The starting design is a 77-residue minibinder directed at a DUF86 domain-containing protein.

Target sequence: MYYVNRKQIEIILGQIPDINKGLRAAATSWDGGTFTGLVQERCLHLAIEVVTDVGSSLIDGFIMRDAGSYEDIISIIHEEKVFEGSSLYDLLIRLVALRKPLVQDYYVWDRTALHPLTAQLPEALEQFAAAVQSYLDQELGAQASV

Starting binder sequence: QDPKYRIDKNNRLYERVKDGDGYQYYPADKETVAQIIIDQIEYLIEAAEENPEDADFYRERIQRRRALLARVRASPQ

The two are predicted to dock like this:
Amino acid sequence: MYYVNRKQIEIILGQIPDINKGLRAAATSWDGGTFTGLVQERCLHLAIEVVTDVGSSLIDGFIMRDAGSYEDIISIIHEEKVFEGSSLYDLLIRLVALRKPLVQDYYVWDRTALHPLTAQLPEALEQFAAAVQSYLDQELGAQASV
Amino acid sequence: QDPKYRIDKNNRLYERVKDGDGYQYYPADKETVAQIIIDQIEYLIEAAEENPEDADFYRERIQRRRALLARVRASPQ
């Protein structure tokens, strides 16, 4: 709770290998059935929580402007150059937009459909994690000048 | 653009200023940072009133910003 809790951020980012294993398995073994469908839904939901929890921790720890929506969390950290590139930005925005369908409207989610993000997300999450670590290396190596 | 602030493990406040390709950090005014956070809390309260479907999201953001404000006010400035 003192400043940016880098240890907690790294614990959260440490979930990405397991999430990516699930996303890759769902995409490569897709059968429209219950098991691959539930794996996809859980991994998409976890990916959303990872990026929004890390984003919120950065927003608070670095005293950034606060978010008006889950999507705005992604916009704020992109503006701050936590990660760069319009392609990664667009993908993360589309990912976070799935939160309502997956969490609130879960009973109308089409479990039989492979979502386009499922195959794209493993590389994007690795890029996000690398960008966050690089940002933290840059920012936490900085010191007050006297 | 927007001022960049940092807070260390001892609640000391700094302003980050761009200097060439890097940054310099100077002590920041506690009351200036506190007012920025207060303004953000006020915005979030209004957003919660205007968007009752998302009230839980805004309520959490307000709680986190109030905790941050308490840390800023505890700064040893």
């Amino acid at each position: 709770m003192y400043y940016v809790n880098r240890k907690q951020i790294e614990i959260i980012l440490g979930q990405i290998p397991d999430i990516n294993k699930g996303l890759r398995a769902a995409a490569t073994s897709w059968d429209g059935g219950t098991f691959t469908g539930l794996v996809q839904e859980r991994c998409l939901h976890l990916a959303i929580e990872v990026v929004t929890d890390v984003g919120s921790s950065l927003i608070d720890g670095f005293i950034m402007r606060d978010a008006g929506s889950y999507e705005d969390i992604i916009s704020i950290i992109h503006e701050e150059k936590v990660f760069e590139g319009s392609s990664l930005y667009d993908l993360l925005i589309r990912l976070v937009a799935l939160r309502k369908p997956l969490v609130q409207d879960y009973y109308v989610w089409d479990r039989t459909a492979l979502h386009p993000l499922t195959a794209q997300l493993p590389e994007a999450l690795e890029q996000f994690a690398a960008a966050v670590q690089s940002y933290l290396d840059q920012e936490l190596g900085a010191q007050a000048s006297v | 653009q927007d001022p960049k602030y940092r807070i260390d493990k001892n609640n000391r406040l700094y302003e980050r200023v761009k200097d060439g390709d890097g940054y310099q950090y100077y002590p920041a005014d506690k009351e200036t940072v506190a007012q920025i956070i207060i303004d953000q809390i006020e915005y979030l309260i209004e957003a919660a009133e205007e968007n009752p479907e998302d009230a839980d999201f805004y309520r959490e953001r307000i709680q986190r910003r109030r905790a941050l404000l308490a840390r800023v006010r505890a700064s040893p400035q």

All structures and effects on binding are computed by a predictive model, not measured.

The binder lays its second helix against target residues 56–70. There, binder R61, R64 and R65 pair with the acidic target residues D60 and D66, while binder F57 covers target A67 through Y70. Binder Y5, I7, V33 and L68 surround target I63. From the binder's strands, K4 forms a salt bridge to target E80, and R6 and R16 to target E139. This design is the initial lead.

## Design 1: K4I/Y43W/R64H

K4I/Y43W/R64H is predicted to bind far more weakly than the starting design. Binder I4 loses the salt bridge to target E80. H64 keeps a hydrogen bond to target D60 but gives up the salt bridge and the bond to the target S56 backbone. On helix 1, W43 gains contact with target A67 and G68. The lost charge pairs probably outweigh any benefit from this.

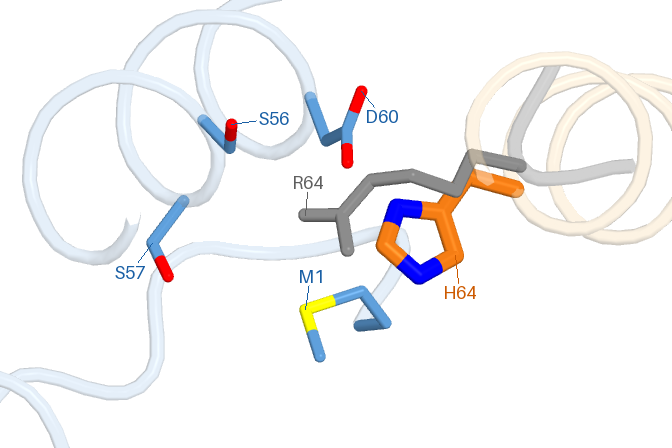
R64H near target S56 and D60, with the old side chain gray, the new one orange and target residues blue. In every panel, a dashed line is a polar contact in that particular model; the discussion ignores those that don't recur across predictions.

## Design 2: I7Q/V33I

The predicted effect of I7Q/V33I is negative. Binder I33 still touches target I63, but the polar Q7 leaves it and only grazes target Y2, Y3 and V4. The binder shifts, losing contacts with target E80 and F62. Thinner nonpolar cover around target I63 may be responsible, although the extra bulk of I33 could also contribute.

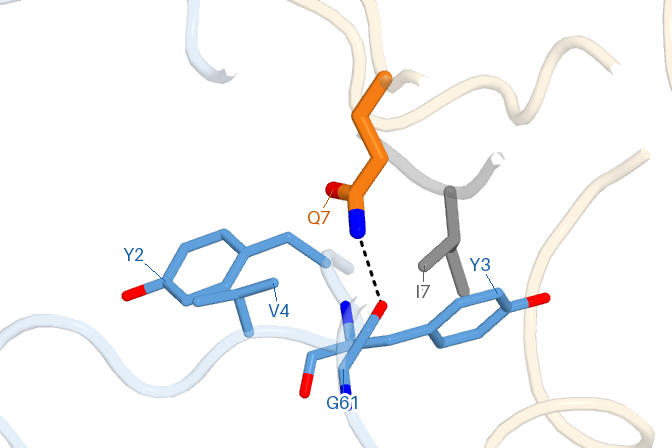
I7Q beside target Y2, Y3, V4 and G61, with the old binder laid onto the new pose.

## Design 3: L44E/R64M

L44E/R64M is much less likely to bind, by the model, which cannot place it reliably. In the current lead, binder L44 lies against target D66 and R64 pairs with target D60. Adding a carboxylate beside one aspartate while removing the positive partner of the other plausibly spoils the charge match.

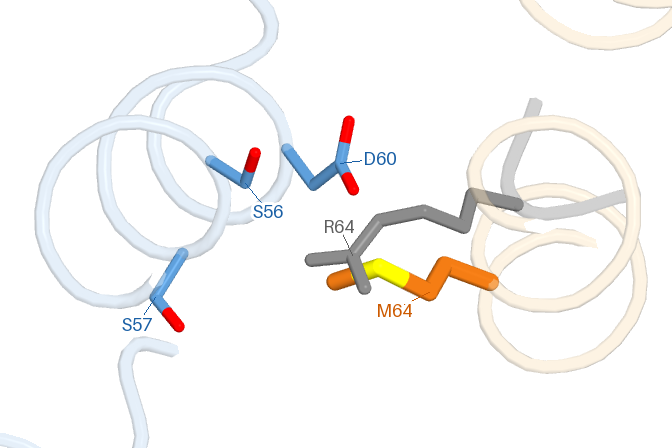
R64M with target S56, S57 and D60.

## Design 4: K4H/Q24N/R65N

K4H/Q24N/R65N is predicted to diminish binding sharply. In the current lead, binder R65 bridges target D60 and D66 and hydrogen-bonds to the backbone of target I59 and M64. The short, neutral N65 manages only a hydrogen bond to D66. H4 also loses target E80, while position 24 had little contact to lose. New hydrogen bonds from binder R6 and Q40 apparently do not compensate.

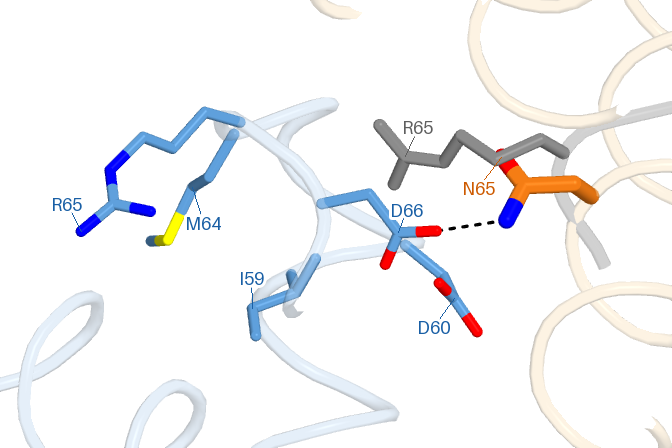
R65N among target I59, D60, M64 and D66.

## Design 5: D8I/F57R/R64H

D8I/F57R/R64H is expected to hurt binding severely, and no dependable bound arrangement emerges. Binder D8 was marginal to the interface. The likelier causes are the loss of the F57 ring, which lay across target A67 through Y70, and of the R64 charge facing target D60.

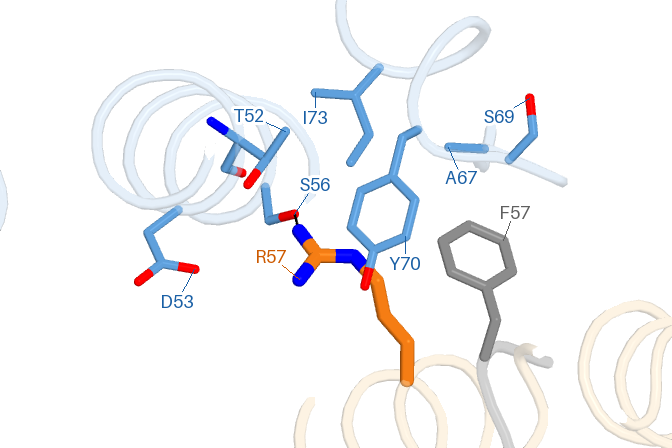
F57R with target A67, S69, Y70 and I73.

## Design 6: K9M/R61I

With K9M/R61I, the predicted effect is strongly negative, and the binder's placement becomes uncertain. Binder K9 had rested against target Y3, while R61 had a hydrogen bond to target S56 and a salt bridge to target D66. Isoleucine can supply neither polar interaction, which makes R61I the more probable cause.

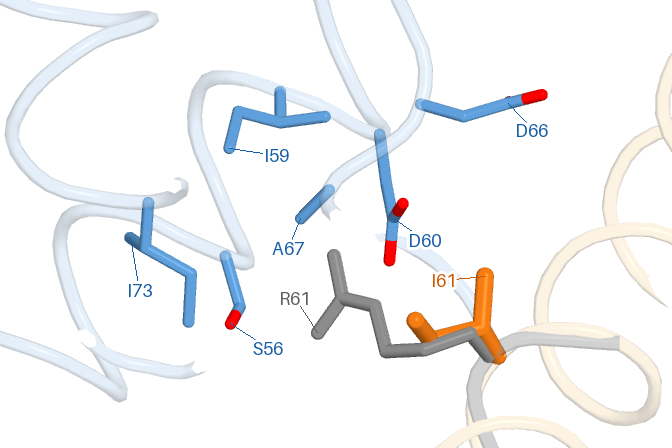
R61I with target S56, D60 and D66.

## Design 7: R16K/R65P

R16K/R65P is predicted to bind much more weakly, with no trustworthy pose. Lysine preserves the charge that binder R16 offered target E139. Proline, however, removes the side chain that joined target D60 and D66, and because it lacks a backbone NH it may also distort helix 2.

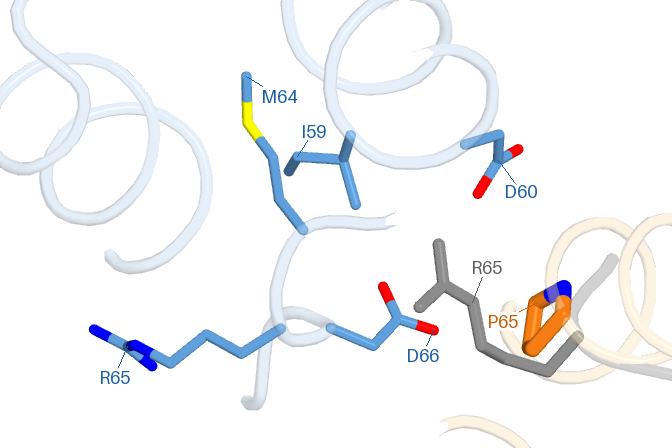
R65P laid onto the earlier design's pose, near target I59, D60, M64 and D66.

## Design 8: R61K/R65F/L68K

By the model, R61K/R65F/L68K is far less likely to bind, and its position on the target is unresolved. Binder F65 cannot pair with the target aspartates, K61 has fewer hydrogen-bond donors than arginine, and K68 puts a charge where leucine met target I63. Any of these helix 2 mutations could contribute.

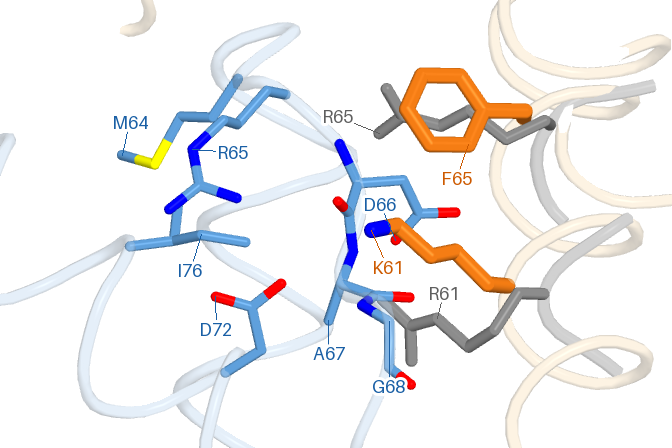
R61K and R65F laid onto the earlier design's pose, beside target M64 through G68.

## Design 9: R6I/K9M/R65V

R6I/K9M/R65V is predicted to diminish binding greatly. No reliable complex is obtained, so only the old contacts can be read: binder R6 met target F62 and E139, K9 met target Y3, and R65 engaged target D60 and D66. Each mutation removes a positive charge, but the earlier results at position 65 cast particular suspicion on valine.

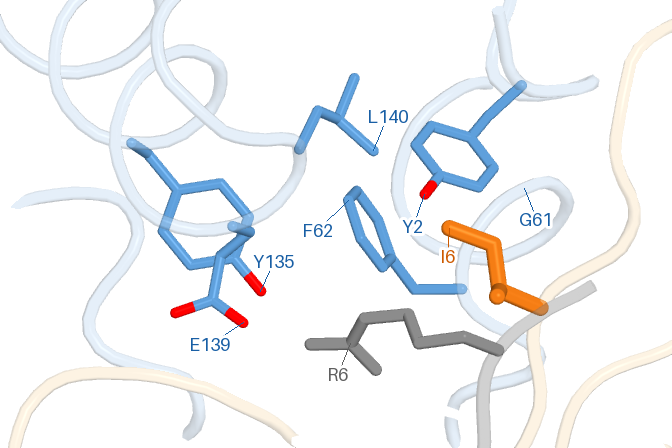
R6I with target F62, Y135, E139 and L140.

## Design 10: Y14W/Y25W

Y14W/Y25W is expected to hurt binding. Both tryptophans reach the target's C-terminal tail: binder W14 meets target V146, and W25 lies along target Q143 and A144 while hydrogen-bonding to the A142 backbone. Binder K9 loses target Y3, but the contacts do not clearly explain the decline.

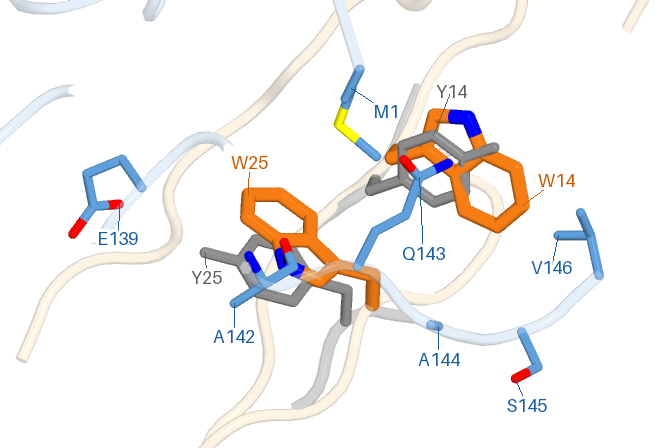
Y25W and Y14W beside target A142 through V146.

## Design 11: Y5V/N11D

The predicted effect of Y5V/N11D is large and negative. Binder V5 still touches target I63, and position 11 has no lasting contact before or after. Elsewhere, binder R64 loses its bond to the target S56 backbone and K9 leaves target Y3, while F57 gains target I73. Reduced cover of I63 or the added negative charge may matter, but these modest changes explain the drop poorly.

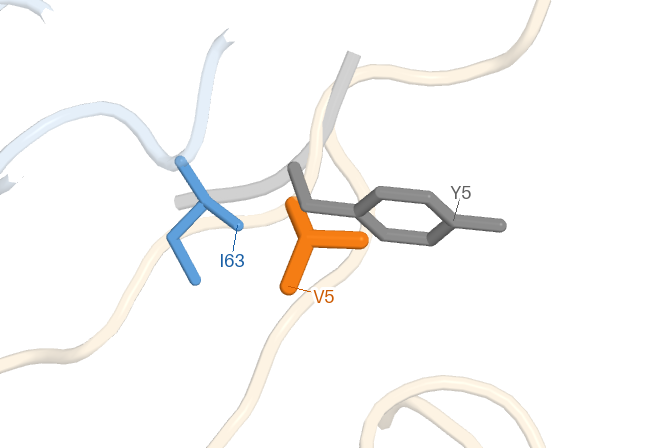
Y5V next to target I63.

## Design 12: Y25T/Y43W

Y25T/Y43W is predicted to bind more tightly and becomes the current lead. Binder T25 releases target A142 and A144. W43 settles against target A67 and G68, where tyrosine made no stable contact, although binder L44 loses target D66. The broad indole plausibly suits these small loop residues, which leave their backbone accessible. Neither mutation is tested alone, and Y43W did not rescue design 1.

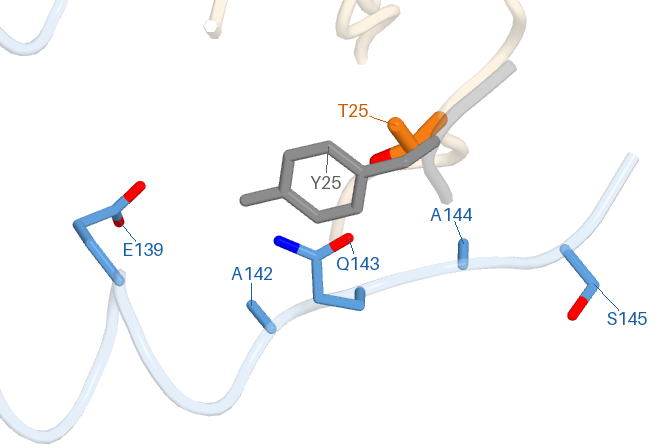
Y25T near target E139 and A142 through S145.

## Design 13: Q40H/A47L/R71A

Added to the current lead, Q40H/A47L/R71A is predicted to boost binding, and all three mutations are carried forward. Binder H40 rests against the target's R65, which glutamine only brushed. L47 just reaches target G68, and position 71 trades target Y3 for Y2. Binder L44 regains target D66 and L68 gains target Y2, while R64 packs less against target D60. A closer fit of helix 1 along the target loop may underlie the gain.

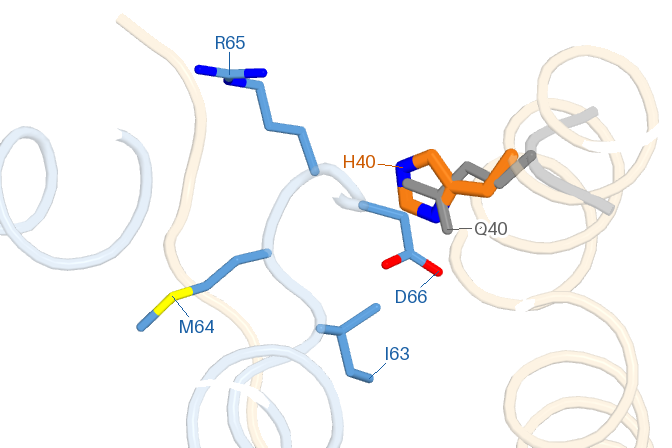
Q40H beside target I63, M64, R65 and D66.

## Design 14: R6N/F57W

R6N/F57W is predicted to bind more weakly than the current lead. Binder W57 adds hydrogen bonds to the backbone of target A67 and G68 and reaches target I73. However, N6 keeps target F62 but loses L140, and binder R64 loses its bond to target S56. Asparagine may be too short and polar for its site, or the larger ring may nudge helix 2.

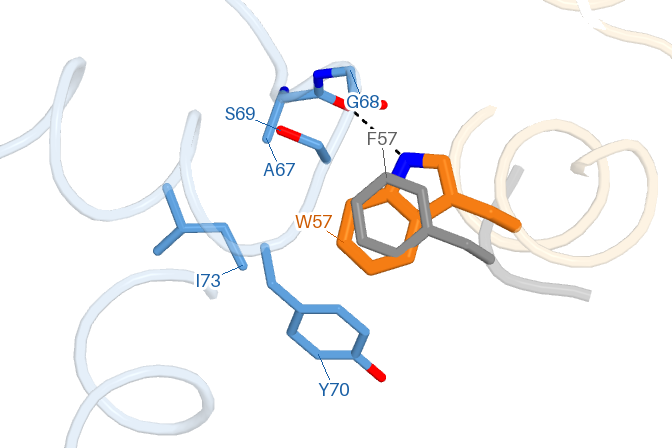
F57W against target A67 through Y70 and I73.

## Design 15: R6M/Q24I

R6M/Q24I leaves predicted binding essentially unchanged, so the current lead stands. Binder M6 holds target F62 and exchanges target L140 for Q143, while position 24 stays off the interface. This suggests that, in this background, position 6 contributes through its nonpolar length more than its charge.

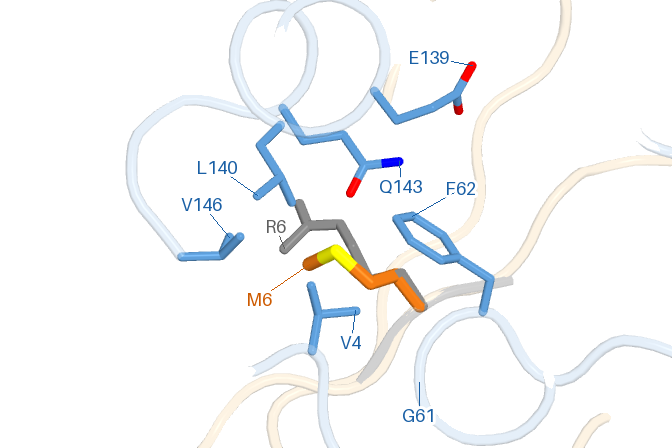
R6M with target F62, L140 and Q143.

## Design 16: R61G/L68E

R61G/L68E is expected to hurt binding badly, and the model finds no convincing placement. Glycine removes the binder side chain that engaged target S56 and D66, and may loosen helix 2. E68 replaces the leucine touching target Y2 and adds negative charge to a helix that faces acidic residues.

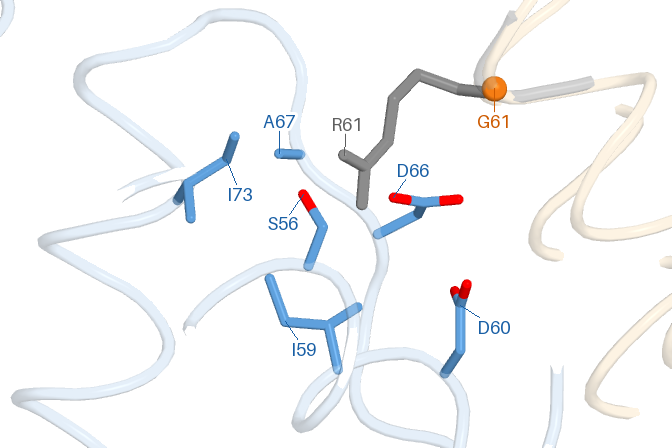
R61G laid onto the earlier design's pose, near target S56, D60 and D66.

## Design 17: R6I/Y14W/T25W

The predicted effect of R6I/Y14W/T25W is roughly neutral, and the mutations are not kept. Binder I6 retains target F62 and swaps target L140 for V4. W14 and W25 add contacts with the target tail, while binder D2 comes close to the like-charged target E80. As in design 10, more tail contact brings no net gain. The apparent tolerance of I6 also hints that design 9 suffered from its other mutations.

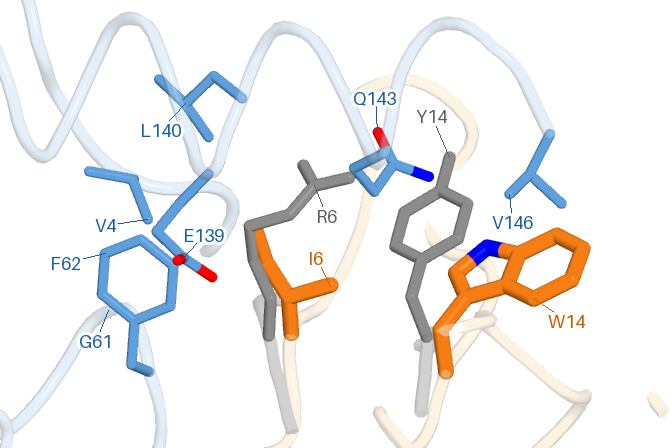
R6I and Y14W with target V4, F62, Q143 and V146.

## Design 18: Y5H/R65N

Y5H/R65N is far less likely to bind than the current lead, by the model. Binder H5 stays on target I63, but N65 again reduces the arginine's network to a hydrogen bond with target D66. Binder R61 picks up target D60 while losing S56, and binder I37 and L44 lose their contacts. The parallel with design 4 points to R65N as the main cause.

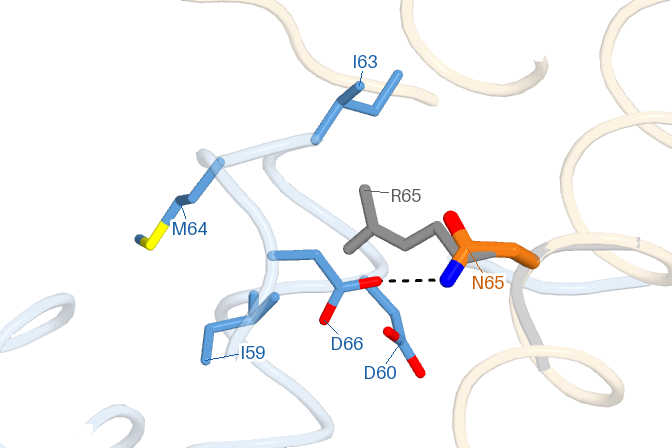
R65N among target I59, D60, I63, M64 and D66.

## Final design

The best design is design 13, which carries Y25T/Q40H/Y43W/A47L/R71A. It is predicted to bind much more tightly than the starting design, and its interface is modelled with confidence.

Final binder sequence: QDPKYRIDKNNRLYERVKDGDGYQTYPADKETVAQIIIDHIEWLIELAEENPEDADFYRERIQRRRALLAAVRASPQ

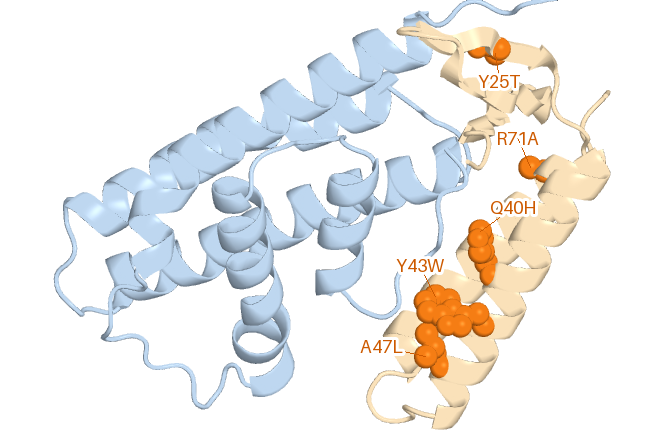
The final complex, with the target pale blue, the binder pale orange and side chains that differ from the start as orange spheres.

Above all, the predictions favor arginines at binder positions 61, 64 and 65. Their reach, charge and hydrogen-bond donors suit target D60, D66 and the neighboring backbone. Every design that replaces one fares far worse, though always alongside other mutations.

Around this core, the predictions favor aromatic rings at binder 43, 57 and 58, over target A67 and G68, and hydrophobic surface at binder 5, 33 and 37, around target I63. Binder 7 and 68 appear best left nonpolar, and position 6 seems to accept arginine, methionine or isoleucine against target F62. The final design also keeps the salt bridges from binder K4 and R16 to target E80 and E139. T25 with W43, and H40 with L47 and A71, are supported only as sets.

The predictions disfavor acidic residues at binder 44 or 68, proline or glycine in place of the helix 2 arginines, and short or neutral substitutes for them. They give no reason to add large rings facing the target's C-terminal tail.